Designing a Minibinder Against a Bacterial Thioredoxin-Dependent Peroxiredoxin

The target is a thioredoxin-dependent peroxiredoxin from bacteria, an enzyme that breaks down peroxides. The binder is an 85-residue helical minibinder. Structures and binding verdicts here are all computed; nothing has been measured in a laboratory.

Target sequence: MNSETIRGIIIGKPAPAFTLQDNSGNFFNFLESIKVSPAILVFYLGDFTPVCTKQLCDYRDHIEQFHNLGMQLFGISKNDRASHKKFAEEHRFPFPLLTDPNNKVAKQYGCSSLFMLGNISRAVFIVNTKGIILYRYIEPTIITRRTSNDLVKVVHQLRENKLI
Starting binder sequence: PDYLKILRNMAKNVTDAEAGFKELRRLLEQMREKYGESEKFLKFVDFFEENYDRYASGEGALDAIQDILYIAIDVIEKIEAEMNQ

In silico complex, binder last:
């Protein structure tokens, strides 16, 4: 039973609340932040790993498409603030990177693998302004990632179905 | 042997996926002497062998071995922490 890999849209489930520190040192309260606009949450394995870097750079290169669709984006991994700061500066990421110690939030979102001592599969969630998960995709392989085009298509589907 | 140092060096230097998978497989066999009683280690070996079978060749194989090495380092760090309390 693997609901996270079938259609990628999960309607009606509340997103777990959290507060995490971003790469600038500010505390980020997720539920307060999404009141402004829906959010794309990107759980990734680790800073500077190759698939994650390709994924986040793709989102950087297409960030205006997400903003034009009214979406904000956040990267989340276990790496500390210093690592996130260096990673974001080196790649000029225009979105915050949040520190999730020991992948605690990732576990709450169901994308942590017990097999790997809490290391995560790459996952993307879309959450509306009411805190409801509208999309969930957890990568079934260590070599795959959602592209910006994949996510733009999902956002368009959600808008067509009047879910955002 | 300082297996964490070896793993970190492999992760930094790997440029050929097939060679990287083969080298890590060889190293894991050596590492059984030190870590073979650890459930975490044995589960990592199983994970590694599944990914070897699936991804050691073809597109994405280099990315796969680099991510696998990242995970290996994390697993061994946790085992070492348990051994040192």

The site on the target brings together the strand residues Leu45 and Gly46, the helix residues Pro50, Val51 and Lys54, and two loops, Leu114 to Asn119 and Thr141 to Ile143. Much of it is greasy, with charge supplied by Lys54, Lys78 and Arg122. The starting binder meets it with helices 3 and 4. Its Phe47, Asn51 and Tyr55 lie along helix 3; its Asp63, Asp67, Ile68, Tyr70, Asp74 and Val75 lie along helix 4. Each candidate below changes the incumbent, the best design so far, which at first is the starting binder.

1. Problem: F47M/A64H swaps an aromatic side chain on helix 3 for a flexible one, and a small residue on helix 4 for a larger, more polar one. Does the pair help? Solution: No; the candidate is predicted to bind far more weakly, and the incumbent stays. Phe47 had packed against the target's Phe115, Met116 and Ile142, and Ala64 against Ile142. Neither replacement settles into a reliable position in the model. Histidine's bulk and polarity may suit Ile142 poorly, but the pair cannot be separated.

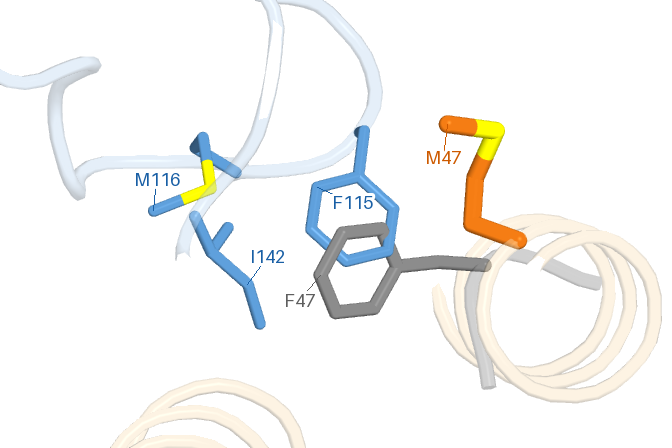
Close-up of F47M with target residues Phe115, Met116 and Ile142; the old side chain is gray, the new one orange and the target's residues blue. These views use one predicted model apiece and draw its polar contacts as dashes; only those that persist from model to model count as bonds in the text.

2. Problem: K43R/G60D exchanges one positive residue for another on helix 3 and gives a loop glycine an acidic side chain. What follows? Solution: The candidate comes out ahead in the prediction and becomes the incumbent, so both swaps carry forward. Lys43 had no steady contact, while Arg43 lightly touches the target's Leu114 and Leu117. Gly60 only grazed Ile143; Asp60 packs against it, probably because glycine has no side chain to offer. Tyr70 loses its packing on the target's Lys78. Credit stays shared.

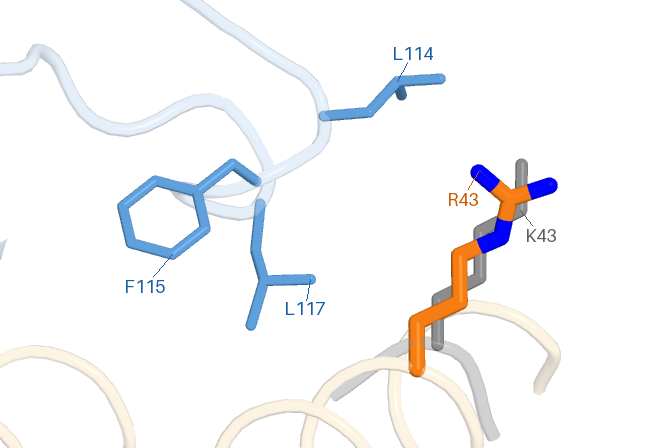
Close-up of K43R with target residues Leu114, Phe115 and Leu117.

3. Problem: A11K/E29D/N51Q changes helices 1, 2 and 3 together, and only position 51 faces the target. Is that worth adopting? Solution: Yes; the candidate is predicted to bind more tightly, and all three swaps join the incumbent. Gln51 packs on the target's Ile142 just as Asn51 did, and positions 11 and 29 have no steady contact before or after. Tyr70 regains its packing on the target's Lys78. These contacts hardly account for the gain, and no single swap can claim it.

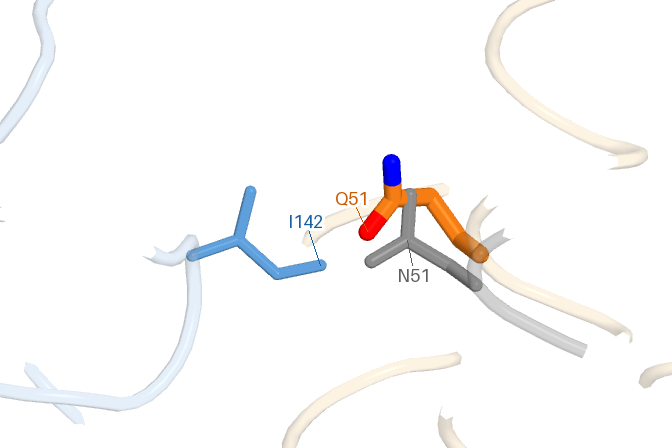
Close-up of N51Q with target residue Ile142.

4. Problem: D67I replaces an acidic residue on helix 4 with a greasy one. Can that pay for the lost charge? Solution: This candidate is predicted to improve binding, so Ile67 enters the incumbent, and as a lone swap it earns the credit. Asp67 had packed on the target's Leu45 and formed a salt bridge with Arg122. Ile67 packs instead on Pro50, Val51 and Ile142, a nonpolar match that plausibly outweighs the salt bridge. Nearby, the Tyr70 side chain gains a hydrogen bond to the backbone of Leu45 but gives up contacts with Gly46, Lys78 and Asn79.

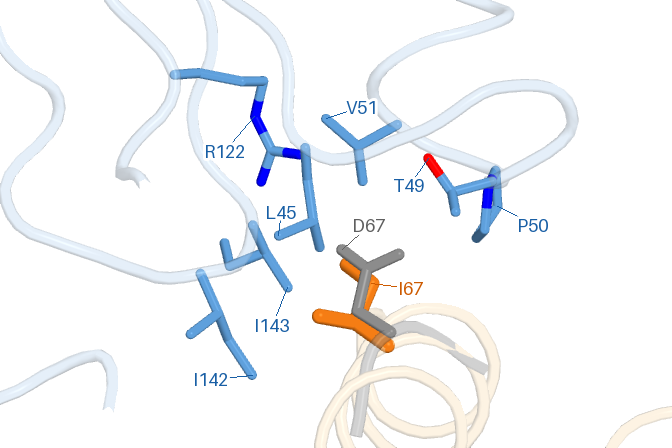
Close-up of D67I with target residues Leu45, Thr49, Pro50, Val51, Arg122, Ile142 and Ile143.

5. Problem: R43K/F44A/Y70L restores lysine at 43 and removes two aromatic rings, one on each interface helix. How does it fare? Solution: It comes out behind in the prediction, and the incumbent is kept. Phe44 had packed on the target's Leu117, which Ala44 merely grazes. Leu70 lacks the hydrogen bond to Leu45's backbone and touches Leu45 and Thr49 only lightly. Lys43 loses the slight contact with Leu114, and Ile67 no longer packs on Pro50, though Asp74 gains packing on Asn119. Smaller side chains probably leave less contact, but the blame is shared.

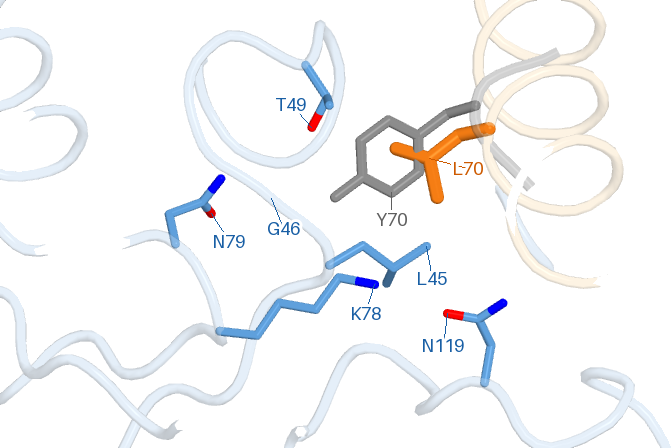
Close-up of Y70L with target residues Leu45, Gly46, Thr49, Lys78, Asn79 and Asn119.

6. Problem: E37D shortens an acidic side chain in a loop away from the target. Does the prediction notice? Solution: Barely, if at all; the candidate is predicted to bind about as well as the incumbent, which stays in place. Neither Glu37 nor Asp37 has a steady target contact, and the charge is unchanged, which fits the flat result. Arg43 packs more firmly on the target's Leu114, without any clear benefit.

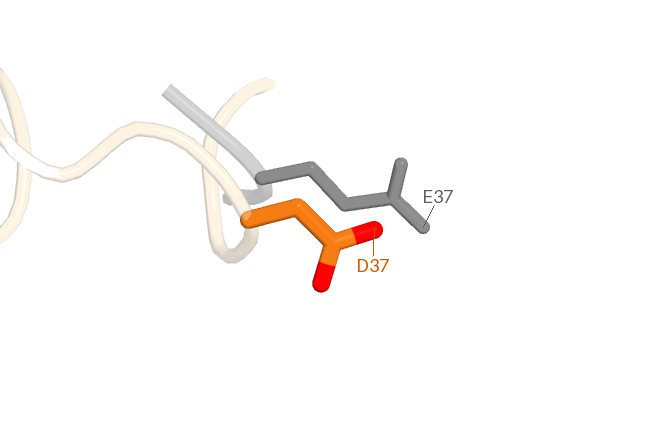
Close-up of E37D, with no target residue close enough to be drawn.

7. Problem: F47L/Y70L puts leucine in place of an aromatic residue on both helix 3 and helix 4. Will greasiness alone do? Solution: Apparently not, since the candidate is predicted to bind far more weakly and is dropped. Leu47 still packs on the target's Phe115 and Leu117 but loses Ile142. Leu70 keeps Leu45, yet loses Thr49 and the hydrogen bond to Leu45's backbone. Ile67 also comes away from Pro50, while Arg43 packs better on Leu117. The lost aromatic rings may matter, though the two positions cannot be told apart.

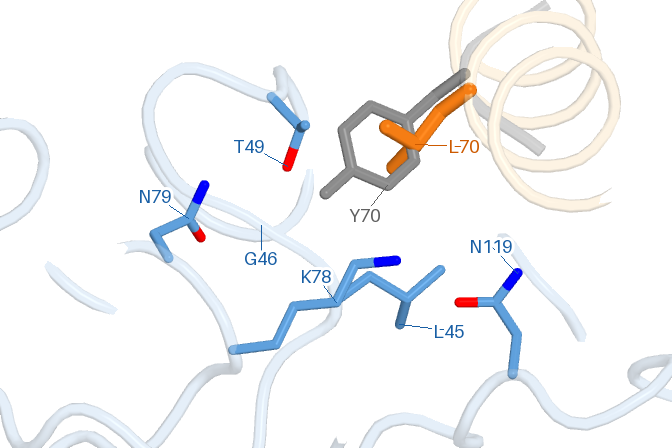
Close-up of Y70L with target residues Leu45, Gly46, Thr49, Lys78, Asn79 and Asn119.

8. Problem: F44H keeps a ring on helix 3 but makes it more polar. Is a ring enough? Solution: The swap is predicted to impair binding severely, and the incumbent remains. Phe44 had packed on the target's Leu117; His44 finds no dependable placement in the model. With only one change, the effect belongs to this position. Histidine's greater polarity probably suits leucine less well.

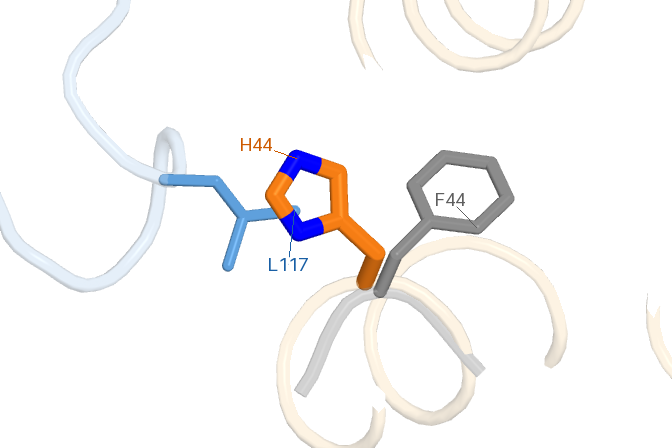
Close-up of F44H, laid onto the earlier design's pose, with target residue Leu117.

9. Problem: I67Q/I68V makes one helix 4 residue polar and trims its neighbor. What does the interface lose? Solution: A great deal, as the candidate falls far behind in the prediction and is set aside. Gln67 keeps the target's Val51 and Ile142 but loses Pro50, and Val68 only brushes Ile142, where Ile68 had packed. Tyr55 lets go of Ile142, Asp63 lets go of Pro50, and the binder's Lys78 now sits near the target's Lys78, where like charges should repel. The two swaps share responsibility.

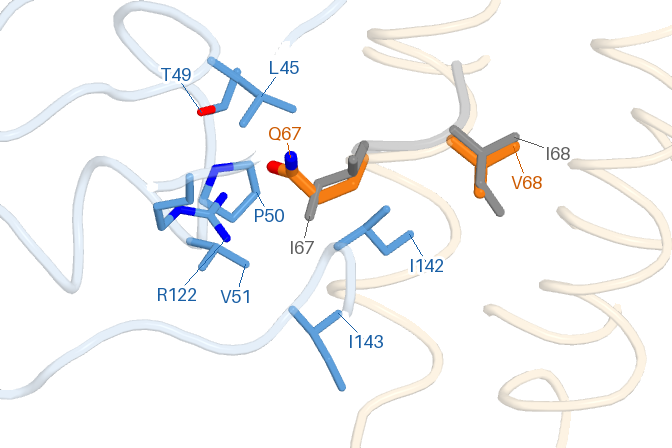
Close-up of I67Q and I68V with target residues Leu45, Thr49, Pro50, Val51, Arg122, Ile142 and Ile143.

10. Problem: R54V/I68R removes a positive charge from helix 3 and adds one to helix 4. Is the trade sound? Solution: The candidate is predicted to bind much more weakly, so the incumbent holds. Arg54 had made only slight contact with the target's Thr141, whereas Ile68 had packed on Ile142. Neither new residue is placed with confidence. A charged side chain is an unlikely partner for Ile142, but the prediction does not isolate that swap.

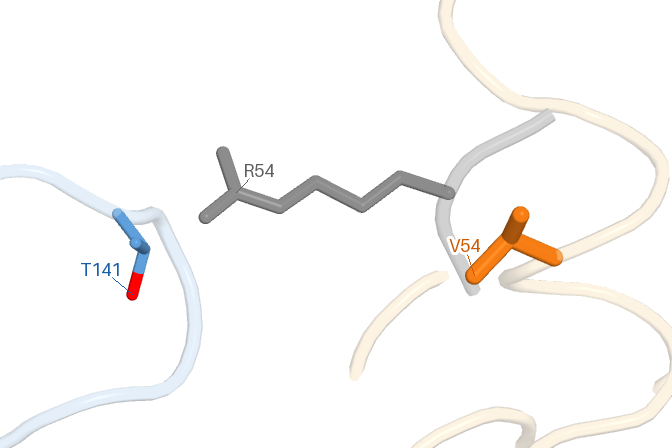
Close-up of R54V, laid onto the earlier design's pose, with target residue Thr141.

11. Problem: R43F/I68M adds an aromatic ring on helix 3 and a more flexible side chain on helix 4. Does extra packing at 43 carry the day? Solution: No, the candidate is predicted to bind far more weakly and goes no further. Phe43 does pack on the target's Phe115 and Leu117, more than Arg43 managed. Met68, however, only skims Ile142, and Phe47 loses that residue too. The gain at one end seems not to repay the loss around Ile142.

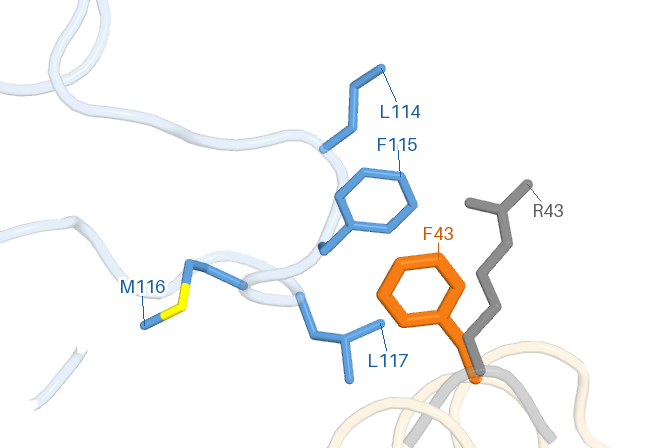
Close-up of R43F with target residues Leu114, Phe115, Met116 and Leu117.

12. Problem: Y70F/K78E strips a hydroxyl from one helix 4 residue and reverses the charge of another. Which way does the prediction lean? Solution: Against the pair, which is predicted to bind more weakly; the incumbent survives. Phe70 still packs on the target's Leu45 and Thr49 and adds Gly46, but without a hydroxyl it cannot keep the side-chain hydrogen bond to Leu45's backbone. Glu78 retains a faint touch on Leu117 and loses the one on Gly118. The missing hydrogen bond is a plausible cause, not a proven one.

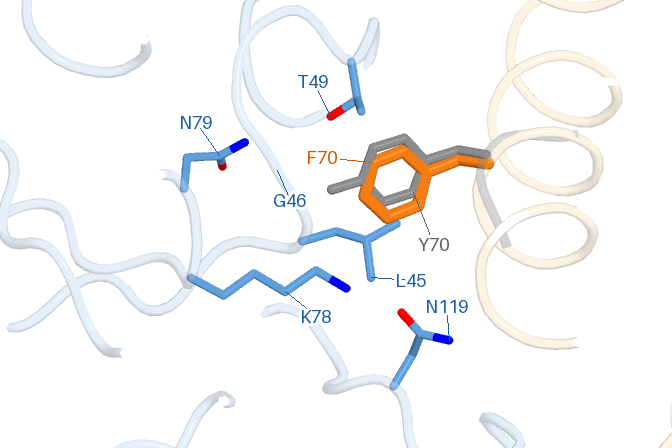
Close-up of Y70F with target residues Leu45, Gly46, Thr49, Lys78, Asn79 and Asn119.

13. Problem: F47Y/R54Q adds a hydroxyl to a helix 3 ring and removes a nearby positive charge. Is the ring still at home? Solution: Less so, for the candidate comes out behind in the prediction and is not adopted. Tyr47 packs on the target's Phe115 but loses Leu117 and Ile142, and Gln54 loses the slight touch on Thr141. Gln51 also leaves Ile142, and Tyr70 loses its hydrogen bond to Leu45's backbone; Arg43 gains packing on Leu117. The added polarity may sit badly in this greasy patch.

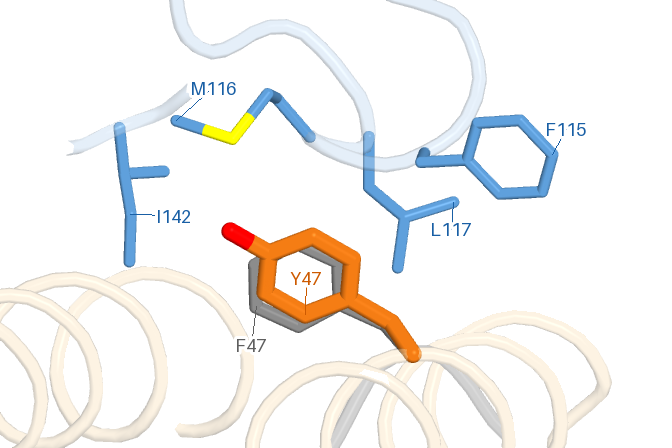
Close-up of F47Y with target residues Phe115, Met116, Leu117 and Ile142.

14. Problem: F47M/I68V/I71F reshapes three greasy positions, two slimmer or more flexible and one larger. Does the added ring compensate? Solution: It does not; the candidate is predicted to bind far more weakly, and the incumbent is unchanged. Phe71 packs on the target's Leu45, Met116 and Asn119, well beyond Ile71's light touches. But Met47 keeps only Phe115, Val68 just grazes Ile142, and Tyr70 no longer packs on Leu45. Gains at 71 apparently come with larger losses around it.

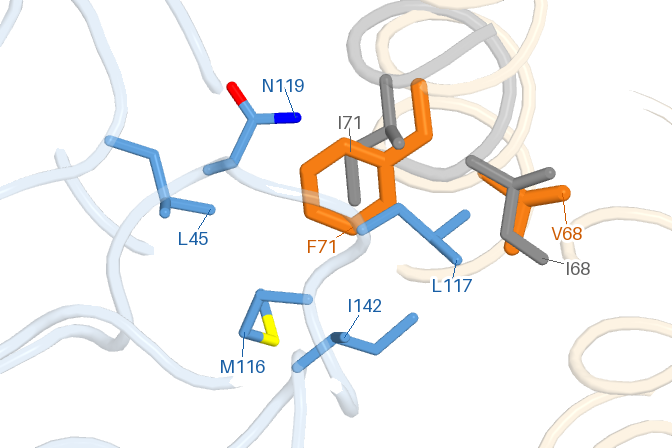
Close-up of I71F and I68V with target residues Leu45, Met116, Leu117, Asn119 and Ile142.

15. Problem: Y55T/D60F/I67Y takes a ring away from helix 3 and places new ones in the loop and on helix 4. Can aromatics be moved about this way? Solution: Not according to the prediction, which has this candidate binding far more weakly; it is discarded. The incumbent's Tyr55 packs on the target's Ile142 and Ile143, Asp60 on Ile143, and Ile67 on Pro50, Val51 and Ile142. None of the three replacements is confidently placed. Tyrosine may be too bulky at 67, though the swaps are inseparable.

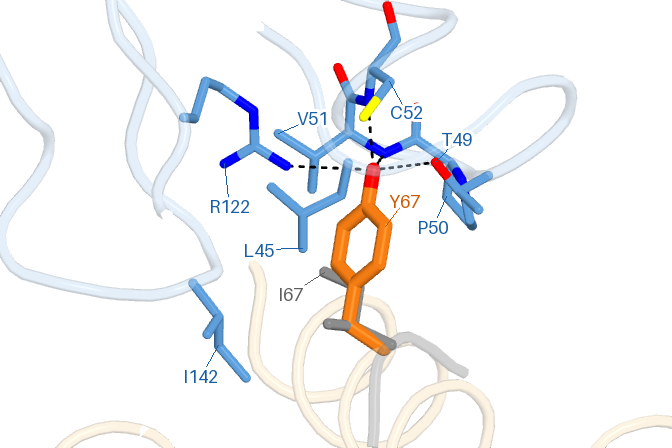
Close-up of I67Y with target residues Leu45, Thr49, Pro50, Val51, Cys52, Arg122 and Ile142.

16. Problem: E59D/D60E/Y70M adjusts the length of two acidic loop residues and replaces a helix 4 tyrosine with methionine. Is contact preserved? Solution: Largely, yet the candidate is predicted to bind more weakly and the incumbent stays. Glu60 still packs on the target's Ile143, and position 59 has no steady contact either way. Met70 keeps Leu45 and Thr49 but loses the hydrogen bond to Leu45's backbone, as its side chain has no hydroxyl. Ile67 also gives up Pro50.

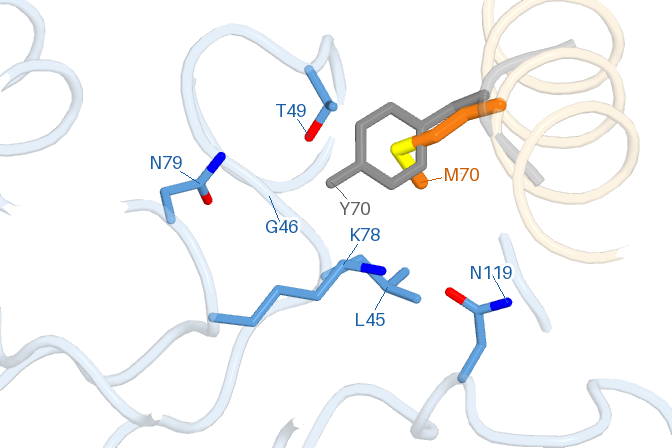
Close-up of Y70M with target residues Leu45, Gly46, Thr49, Lys78, Asn79 and Asn119.

17. Problem: A64I/Q66K/I67W enlarges two helix 4 residues and gives a third a positive charge. Is there room for it? Solution: Seemingly not: the candidate is predicted to bind far more weakly, leaving the incumbent in place. Ala64 had lightly touched the target's Ile142 and Ile143, Gln66 had packed on Pro50, and Ile67 on Pro50, Val51 and Ile142. No replacement earns a confident position. Crowding is a reasonable suspicion, but the model cannot say which swap does the harm.

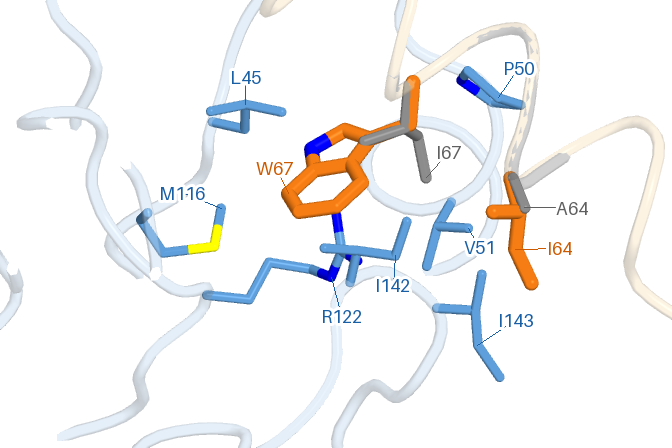
Close-up of I67W and A64I, laid onto the earlier design's pose, with target residues Leu45, Pro50, Val51, Met116, Arg122, Ile142 and Ile143.

The overall best is the incumbent set by D67I, which also carries A11K, E29D, K43R, N51Q and G60D. It is predicted to bind far more tightly than the starting binder, through a confidently modelled interface.

Final binder sequence: PDYLKILRNMKKNVTDAEAGFKELRRLLDQMREKYGESEKFLRFVDFFEEQYDRYASGEDALDAIQIILYIAIDVIEKIEAEMNQ

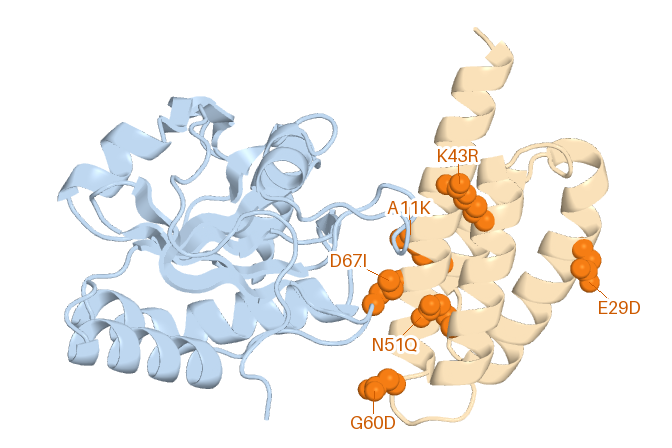
The whole final complex, with the target pale blue, the binder pale orange and the side chains that differ from the start as orange spheres.

What does this target want from a binder? The predictions favor a greasy, well-fitted core with polar contacts at its edges. On helix 3, they favor phenylalanine at 44, against Leu117, and at 47, against Phe115, Leu117 and Ile142. Histidine at 44 is costly by itself; the alternatives at 47 were tried only alongside other swaps, and all lose ground.

On helix 4, isoleucine at 67 is the clearest lesson: alone, it beats aspartate by packing on Pro50, Val51 and Ile142, while polar glutamine and bulkier tyrosine or tryptophan appear only in losing combinations. Isoleucine at 68 also looks worth keeping against Ile142, and tyrosine at 70 joins packing with a hydrogen bond to Leu45's backbone. Every replacement at those two positions loses, though never in isolation.

Around this core, Asp60 packs on Ile143, Gln51 on Ile142 and Tyr55 on both. Asp63 and Asp74 form salt bridges with Lys54 and Lys78; neither was varied, so their value is inferred from contacts alone. The predictions advise against polar or charged side chains facing Ile142 and Leu117, against crowding positions 64 and 67, and against seeking new packing at 43 or 71 if it loosens the core.